# Minibinder variants against an aspartate carbamoyltransferase regulatory chain

The target was the aspartate carbamoyltransferase regulatory chain from Cuniculiplasma.

Target sequence: MSEEKVLKINKISDGIVIDHINPGAALEVLSVLKINGRDKLTVSVLMNVPSKKDGTKDIVKVENRKLAKKELDLISIVSPNATINVIEKFEIKEKFSVRIPREVRSIIKCSNQNCVTNSKEPVESSFKIEIEKNSEKFRCHYCERTMDIKEVRESLMK

Starting minibinder: MRKKNIRLYRKGNAVYMVQVTPDGPTLNQPLDDEPVSPDDLTEITEDQAYELVKDDRKILKKFLQ

Predicted complex (target, then binder):
Amino acid sequence: MSEEKVLKINKISDGIVIDHINPGAALEVLSVLKINGRDKLTVSVLMNVPSKKDGTKDIVKVENRKLAKKELDLISIVSPNATINVIEKFEIKEKFSVRIPREVRSIIKCSNQNCVTNSKEPVESSFKIEIEKNSEKFRCHYCERTMDIKEVRESLMK
Amino acid sequence: MRKKNIRLYRKGNAVYMVQVTPDGPTLNQPLDDEPVSPDDLTEITEDQAYELVKDDRKILKKFLQ
Repeated sequence: MSEEKVLKINKISDGIVIDHINPGAALEVLSVLKINGRDKLTVSVLMNVPSKKDGTKDIVKVENRKLAKKELDLISIVSPNATINVIEKFEIKEKFSVRIPREVRSIIKCSNQNCVTNSKEPVESSFKIEIEKNSEKFRCHYCERTMDIKEVRESLMK
Repeated sequence: MRKKNIRLYRKGNAVYMVQVTPDGPTLNQPLDDEPVSPDDLTEITEDQAYELVKDDRKILKKFLQ
């Protein structure tokens, strides 16, 4: 029978580590980033990992990947306060937490089917994020309808 | 990731999903994390992983296909 190949532990030379993801959210993060095996990216996903800070957490590690502003906004919606580690030449070049921004464009589809952003018009969506009693409300710039964070996350998953 | 390019491991209730490279299954570890020894990980089946990550079963199943 073939030799069993043993699990190897490699250091990341270049890429990202998304740490302190809320438990259960790692695959949702991959989904919004459109990350799959067909991109020749090396991905490791750790789920339900013990964390001194949070009890448990999820972690996503991707080699040879960078994150754009819109992608950071998507991560912040899926898992607020996740920590992004940017790795270059085997070292952490940057380390920061994502935060839900005050405004997002283009990434959220308005729940109002009659909104101009859901028509044939070339108008991208725009939402302002308001915090009310520790709850995020996403208000559409054009039609003023609001979505809570649960509705937004569900919309992002399609 | 396609099903045959992924291996699954457990450590306690944690599930590690890793890509298989030409050198075998490979877990990427950043410098700041506590070391993870391969001896602490036990390979598991997809069904065992589904039981451990109950809330993400549909997403996990889609990702593994």

All structures and binding effects described here came from computed models of the complex, not from measurements.

## Y9L

Binder Y9, in the first strand, lay against target L7. Replacing it with leucine lowered predicted affinity. Leucine still reached L7, but binder L27 lost touch with target I9, so the larger ring may have supported the neighboring packing.

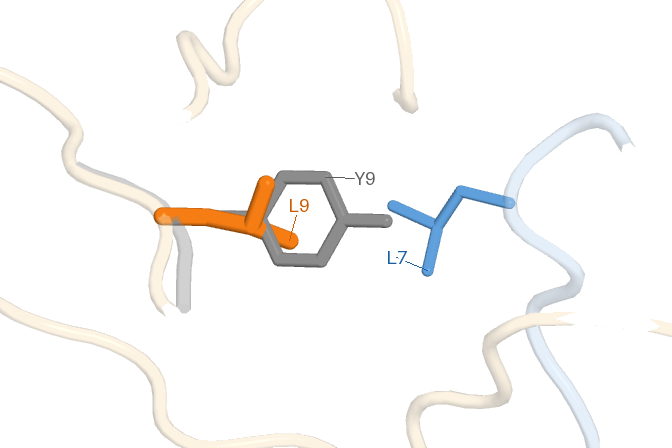
Y9L beside target L7, with the old side chain gray, the new one orange and target residues blue. These views use one predicted model apiece and draw its polar contacts as dashes; the text counts only contacts that most of the models share.

## D23S and L27R

Binder D23, in a loop, touched target K8. Binder L27, in the third strand, made backbone hydrogen bonds with target K8 and N10 and leaned on I9. The variant ranked far worse. It had no reliable docked arrangement, leaving no contacts to interpret.

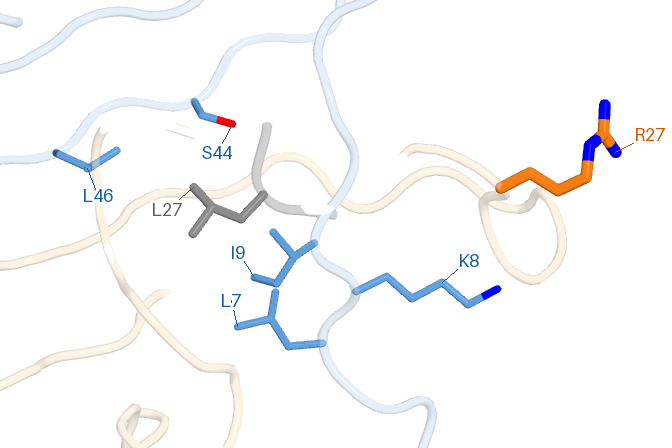
L27R superimposed on the earlier design's pose, near target L7, K8, I9, S44 and L46.

## L27R

Here arginine alone replaced the binder leucine beside target I9. The variant was much less likely to bind, by the model. Again it could not be placed with confidence, so L27R was sufficient for that effect. A long, charged side chain probably fitted poorly among the target's hydrophobic residues.

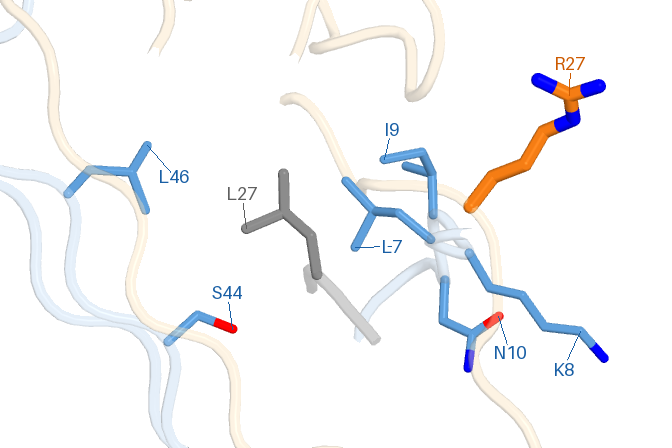
L27R overlaid on the earlier design's pose, among target L7, K8, I9, N10, S44 and L46.

## P25D and D32P

In the binder's loops, P25 rested against target K5, V6 and L7 and shared a backbone hydrogen bond with K8, while D32 grazed target I92. The pair ranked lower. D25 added a backbone bond to target V6 and P32 settled against I92, but binder P30 and L31 lost contacts. Moving a proline may have reshaped these loops, though neither replacement was isolated.

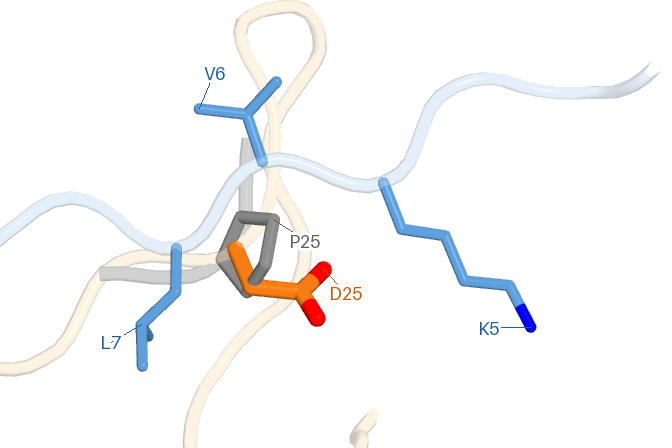
P25D alongside target K5, V6 and L7.

## Q48E and R57S

Binder Q48 and R57, in the first and second helices, had no persistent contact with the target. Predicted affinity was higher, and this variant became the best design so far. The new residues made no lasting contact either, but binder D56 no longer sat close to target D58. Relief of that repulsion may have helped, though the credit could not be assigned to either replacement.

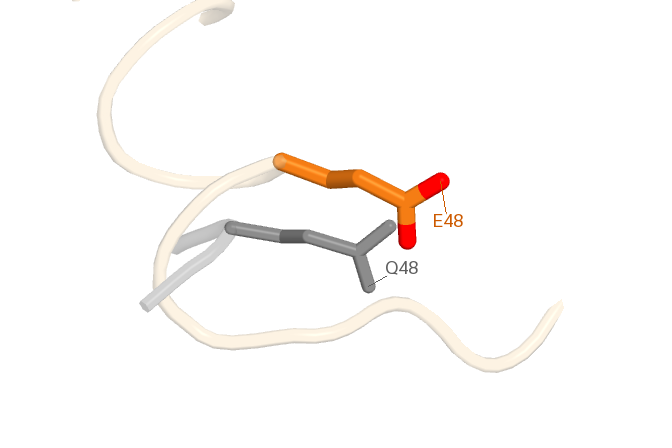
Q48E, with no target residue near enough to draw.

## Y9K and V36I

Binder Y9 contacted target L7, and binder V36, in a loop, brushed target I9. With both replaced, the design ranked far lower. The new side chains kept those same contacts, while binder N28 switched hydrogen-bond partners and P30 left target K61. As with Y9L, losing the ring may have mattered, but V36I could also have contributed.

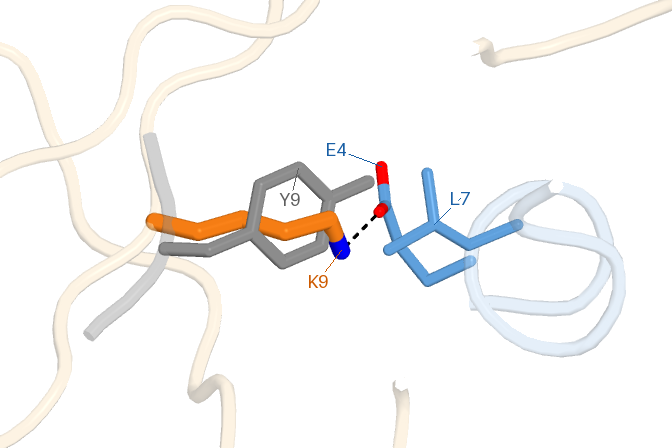
Y9K near target E4 and L7.

## L41Y and L60T

Binder L41, in a loop, met target L7, and L60, in the second helix, met the target's helical L27. The combination was predicted to diminish binding. Y41 retained its contact, but T60 had no stable one, and binder N28 lost hydrogen bonds to target N10 and T42. Threonine was plausibly too short and polar, although its effect was not separated from the tyrosine's.

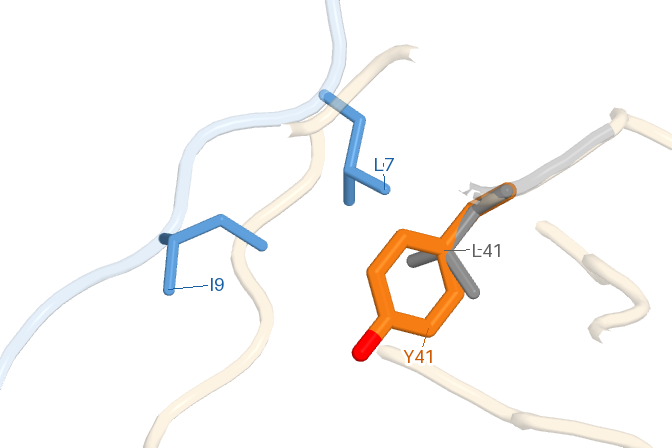
L41Y next to target L7 and I9.

## V36L

Binder V36 only skimmed target I9. The leucine variant ranked worse. L36 made fuller contact with I9, but binder L27 lost its own, and binder N28 gave up its bonds to target N10 and T42. The extra bulk seemed to disturb the third strand.

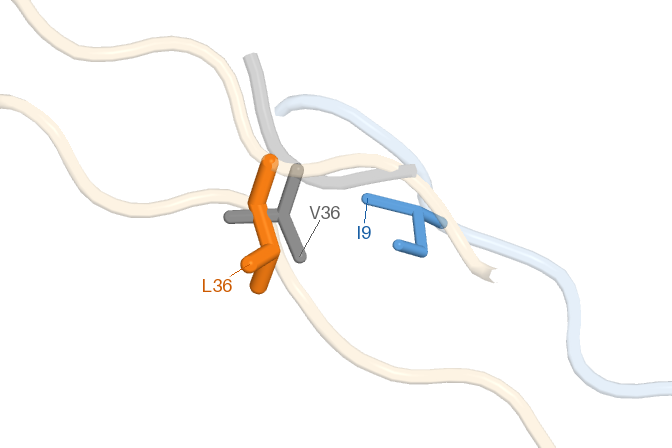
V36L beside target I9.

## V18L and Q19F

In the binder's second strand, V18 lightly touched target L7, V43 and S44, while Q19 hydrogen-bonded to the target V43 backbone through both its main chain and side chain. The pair was predicted to boost binding and was carried forward. L18 lay against target S44, and F19 kept the main-chain bond while covering N36, G37 and V43. Binder M17 also reached target L27. Broader nonpolar packing probably outweighed the lost side-chain bond, though neither replacement was tested alone.

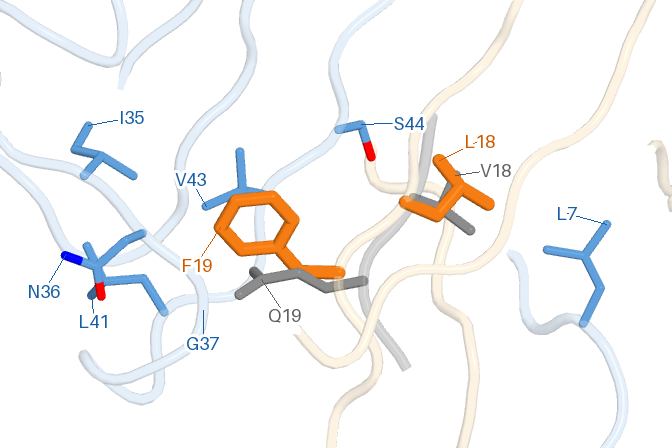
Q19F and V18L with target L7, I35, N36, G37, L41, V43 and S44.

## L18Y and P38A

Binder L18 sat against target S44, and P38, in a loop, against target L7 and I9. Predicted affinity fell sharply. A38 preserved the proline's contacts, but Y18 met L7 instead of S44. Binder M17 lost target L27, and binder D23 lost a salt bridge to target K8. Tyrosine may have been too large, or alanine may have loosened the loop.

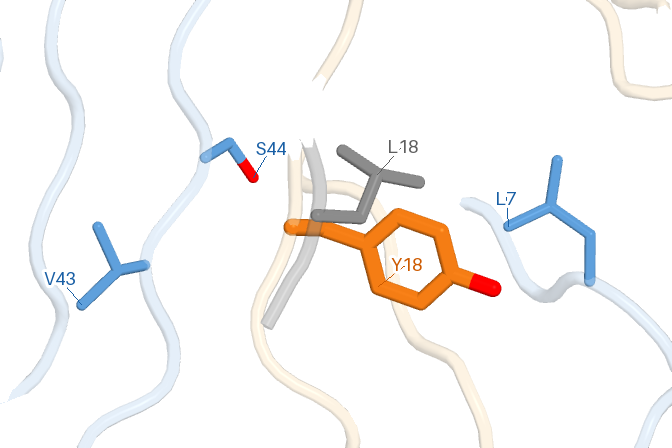
L18Y near target L7, V43 and S44.

## N28H

Binder N28, in the third strand, touched target I12, T42 and E63 and hydrogen-bonded to T42 and S44. Histidine ranked higher, giving a new best design so far. H28 extended the packing to target V43, S44 and K61, with side-chain hydrogen bonds to S44 and E63 and a backbone bond to K61. A polar ring apparently suited this mixed surface by filling space while still hydrogen-bonding.

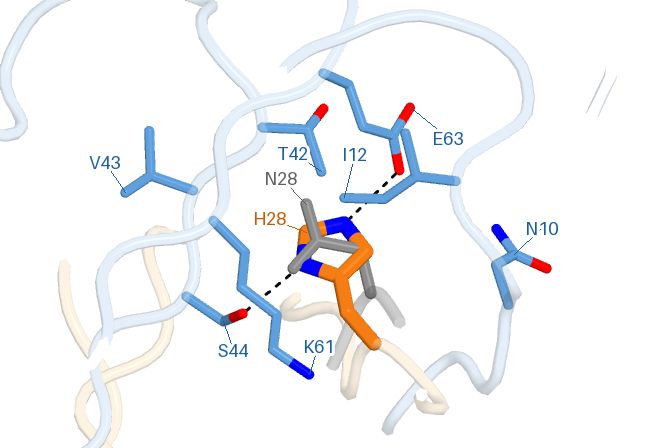
N28H among target N10, I12, T42, V43, S44, K61 and E63.

## R7K

Binder R7, in the first strand, made glancing contact with target E4 and K5. Lysine left predicted affinity essentially unchanged and was not kept. It had no consistent target contact, suggesting that the arginine's had contributed little.

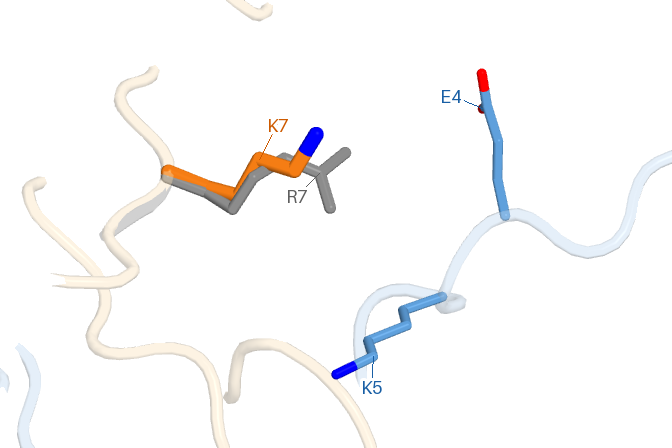
R7K near target E4 and K5.

## T26E

Binder T26, in the third strand, nestled against target N10 and T42. Glutamate made the design far less likely to bind, by the model. E26 hydrogen-bonded to N10 but lost the threonine's packing, and binder H28 came away from target V43. The longer side chain probably fitted poorly, and nearby target E63 may have repelled its charge.

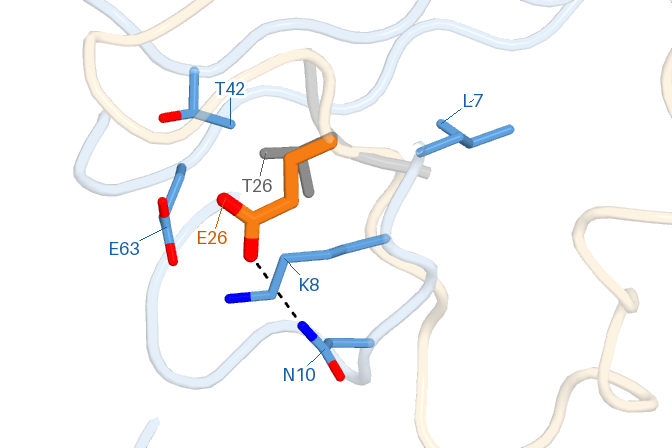
T26E with target L7, K8, N10, T42 and E63.

## P22K

The backbone of binder P22, in a loop, accepted a hydrogen bond from target K5. The lysine variant ranked about the same and was set aside. K22 only grazed K5, so that peripheral bond seemed dispensable.

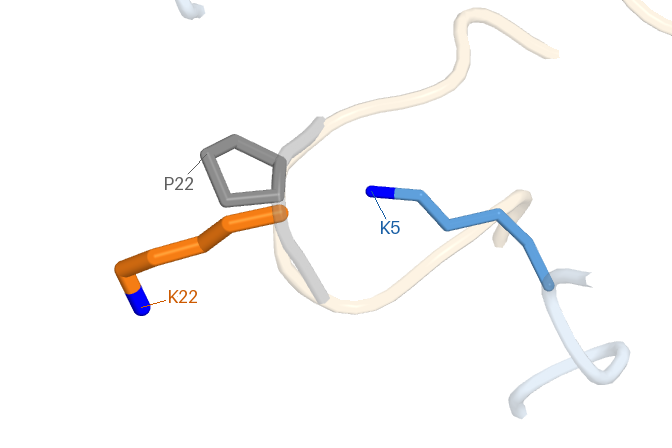
P22K beside target K5.

## R7K and D56T

Binder R7 brushed target E4 and K5, and D56, in the second helix, touched target G24. The ranking hardly moved, and neither replacement was retained. K7 again lacked a lasting contact, while T56 still met G24, which apparently did not require an acidic partner.

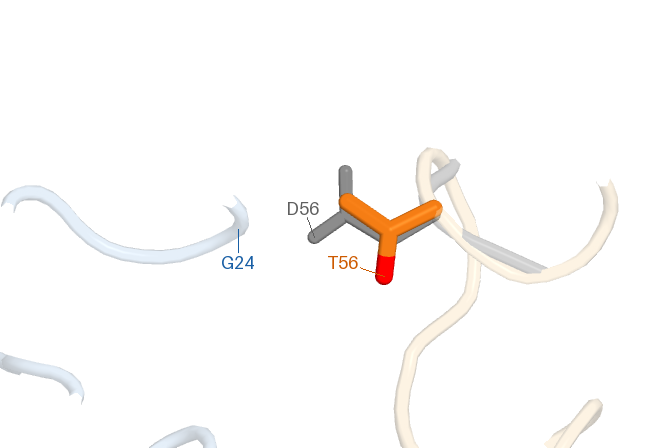
D56T next to target G24.

## I59S

Binder I59, in the second helix, leaned on target L27. With serine, predicted affinity was similar, and the best design so far stood. S59 scarcely reached L27, and binder M17 lost that contact too. The contacts did not explain why these losses were tolerated.

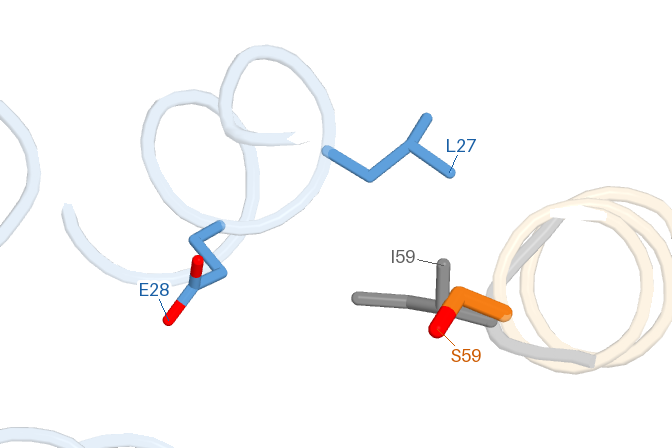
I59S near target L27 and E28.

## The final design

The best design overall carried V18L, Q19F, N28H, Q48E and R57S. It ranked far better than the start, and its interface was predicted with confidence.

Final sequence: MRKKNIRLYRKGNAVYMLFVTPDGPTLHQPLDDEPVSPDDLTEITEDEAYELVKDDSKILKKFLQ

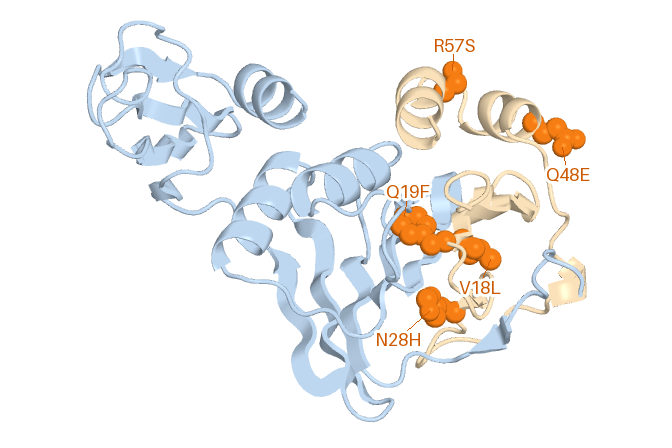
The final complex, with the target pale blue, the binder pale orange and side chains differing from the start as orange spheres.

## What the predictions favored

The modelled interface rested on strand pairing: binder V15, M17 and F19 with target M47, V45 and V43, and binder P25, L27 and Q29 with target K8 and N10. Along these strands, the predictions favored leucine at binder position 18 together with phenylalanine at 19, compact threonine at 26, hydrophobic leucine at 27, and a polar ring at 28 facing target S44 and E63. They also favored keeping binder Y9 and V36, and the neutral or acidic pair E48 and S57 away from the contact surface.

Binder I59, L60 and F63 covered target L27, although position 59 tolerated serine, and positions 7, 22 and 56 also accepted replacements. The clearest things to avoid were arginine at binder position 27 and glutamate at 26, followed by leucine at 9 or 36. Variants carrying K9, Y18, D25 or T60 also ranked lower, but each included another replacement.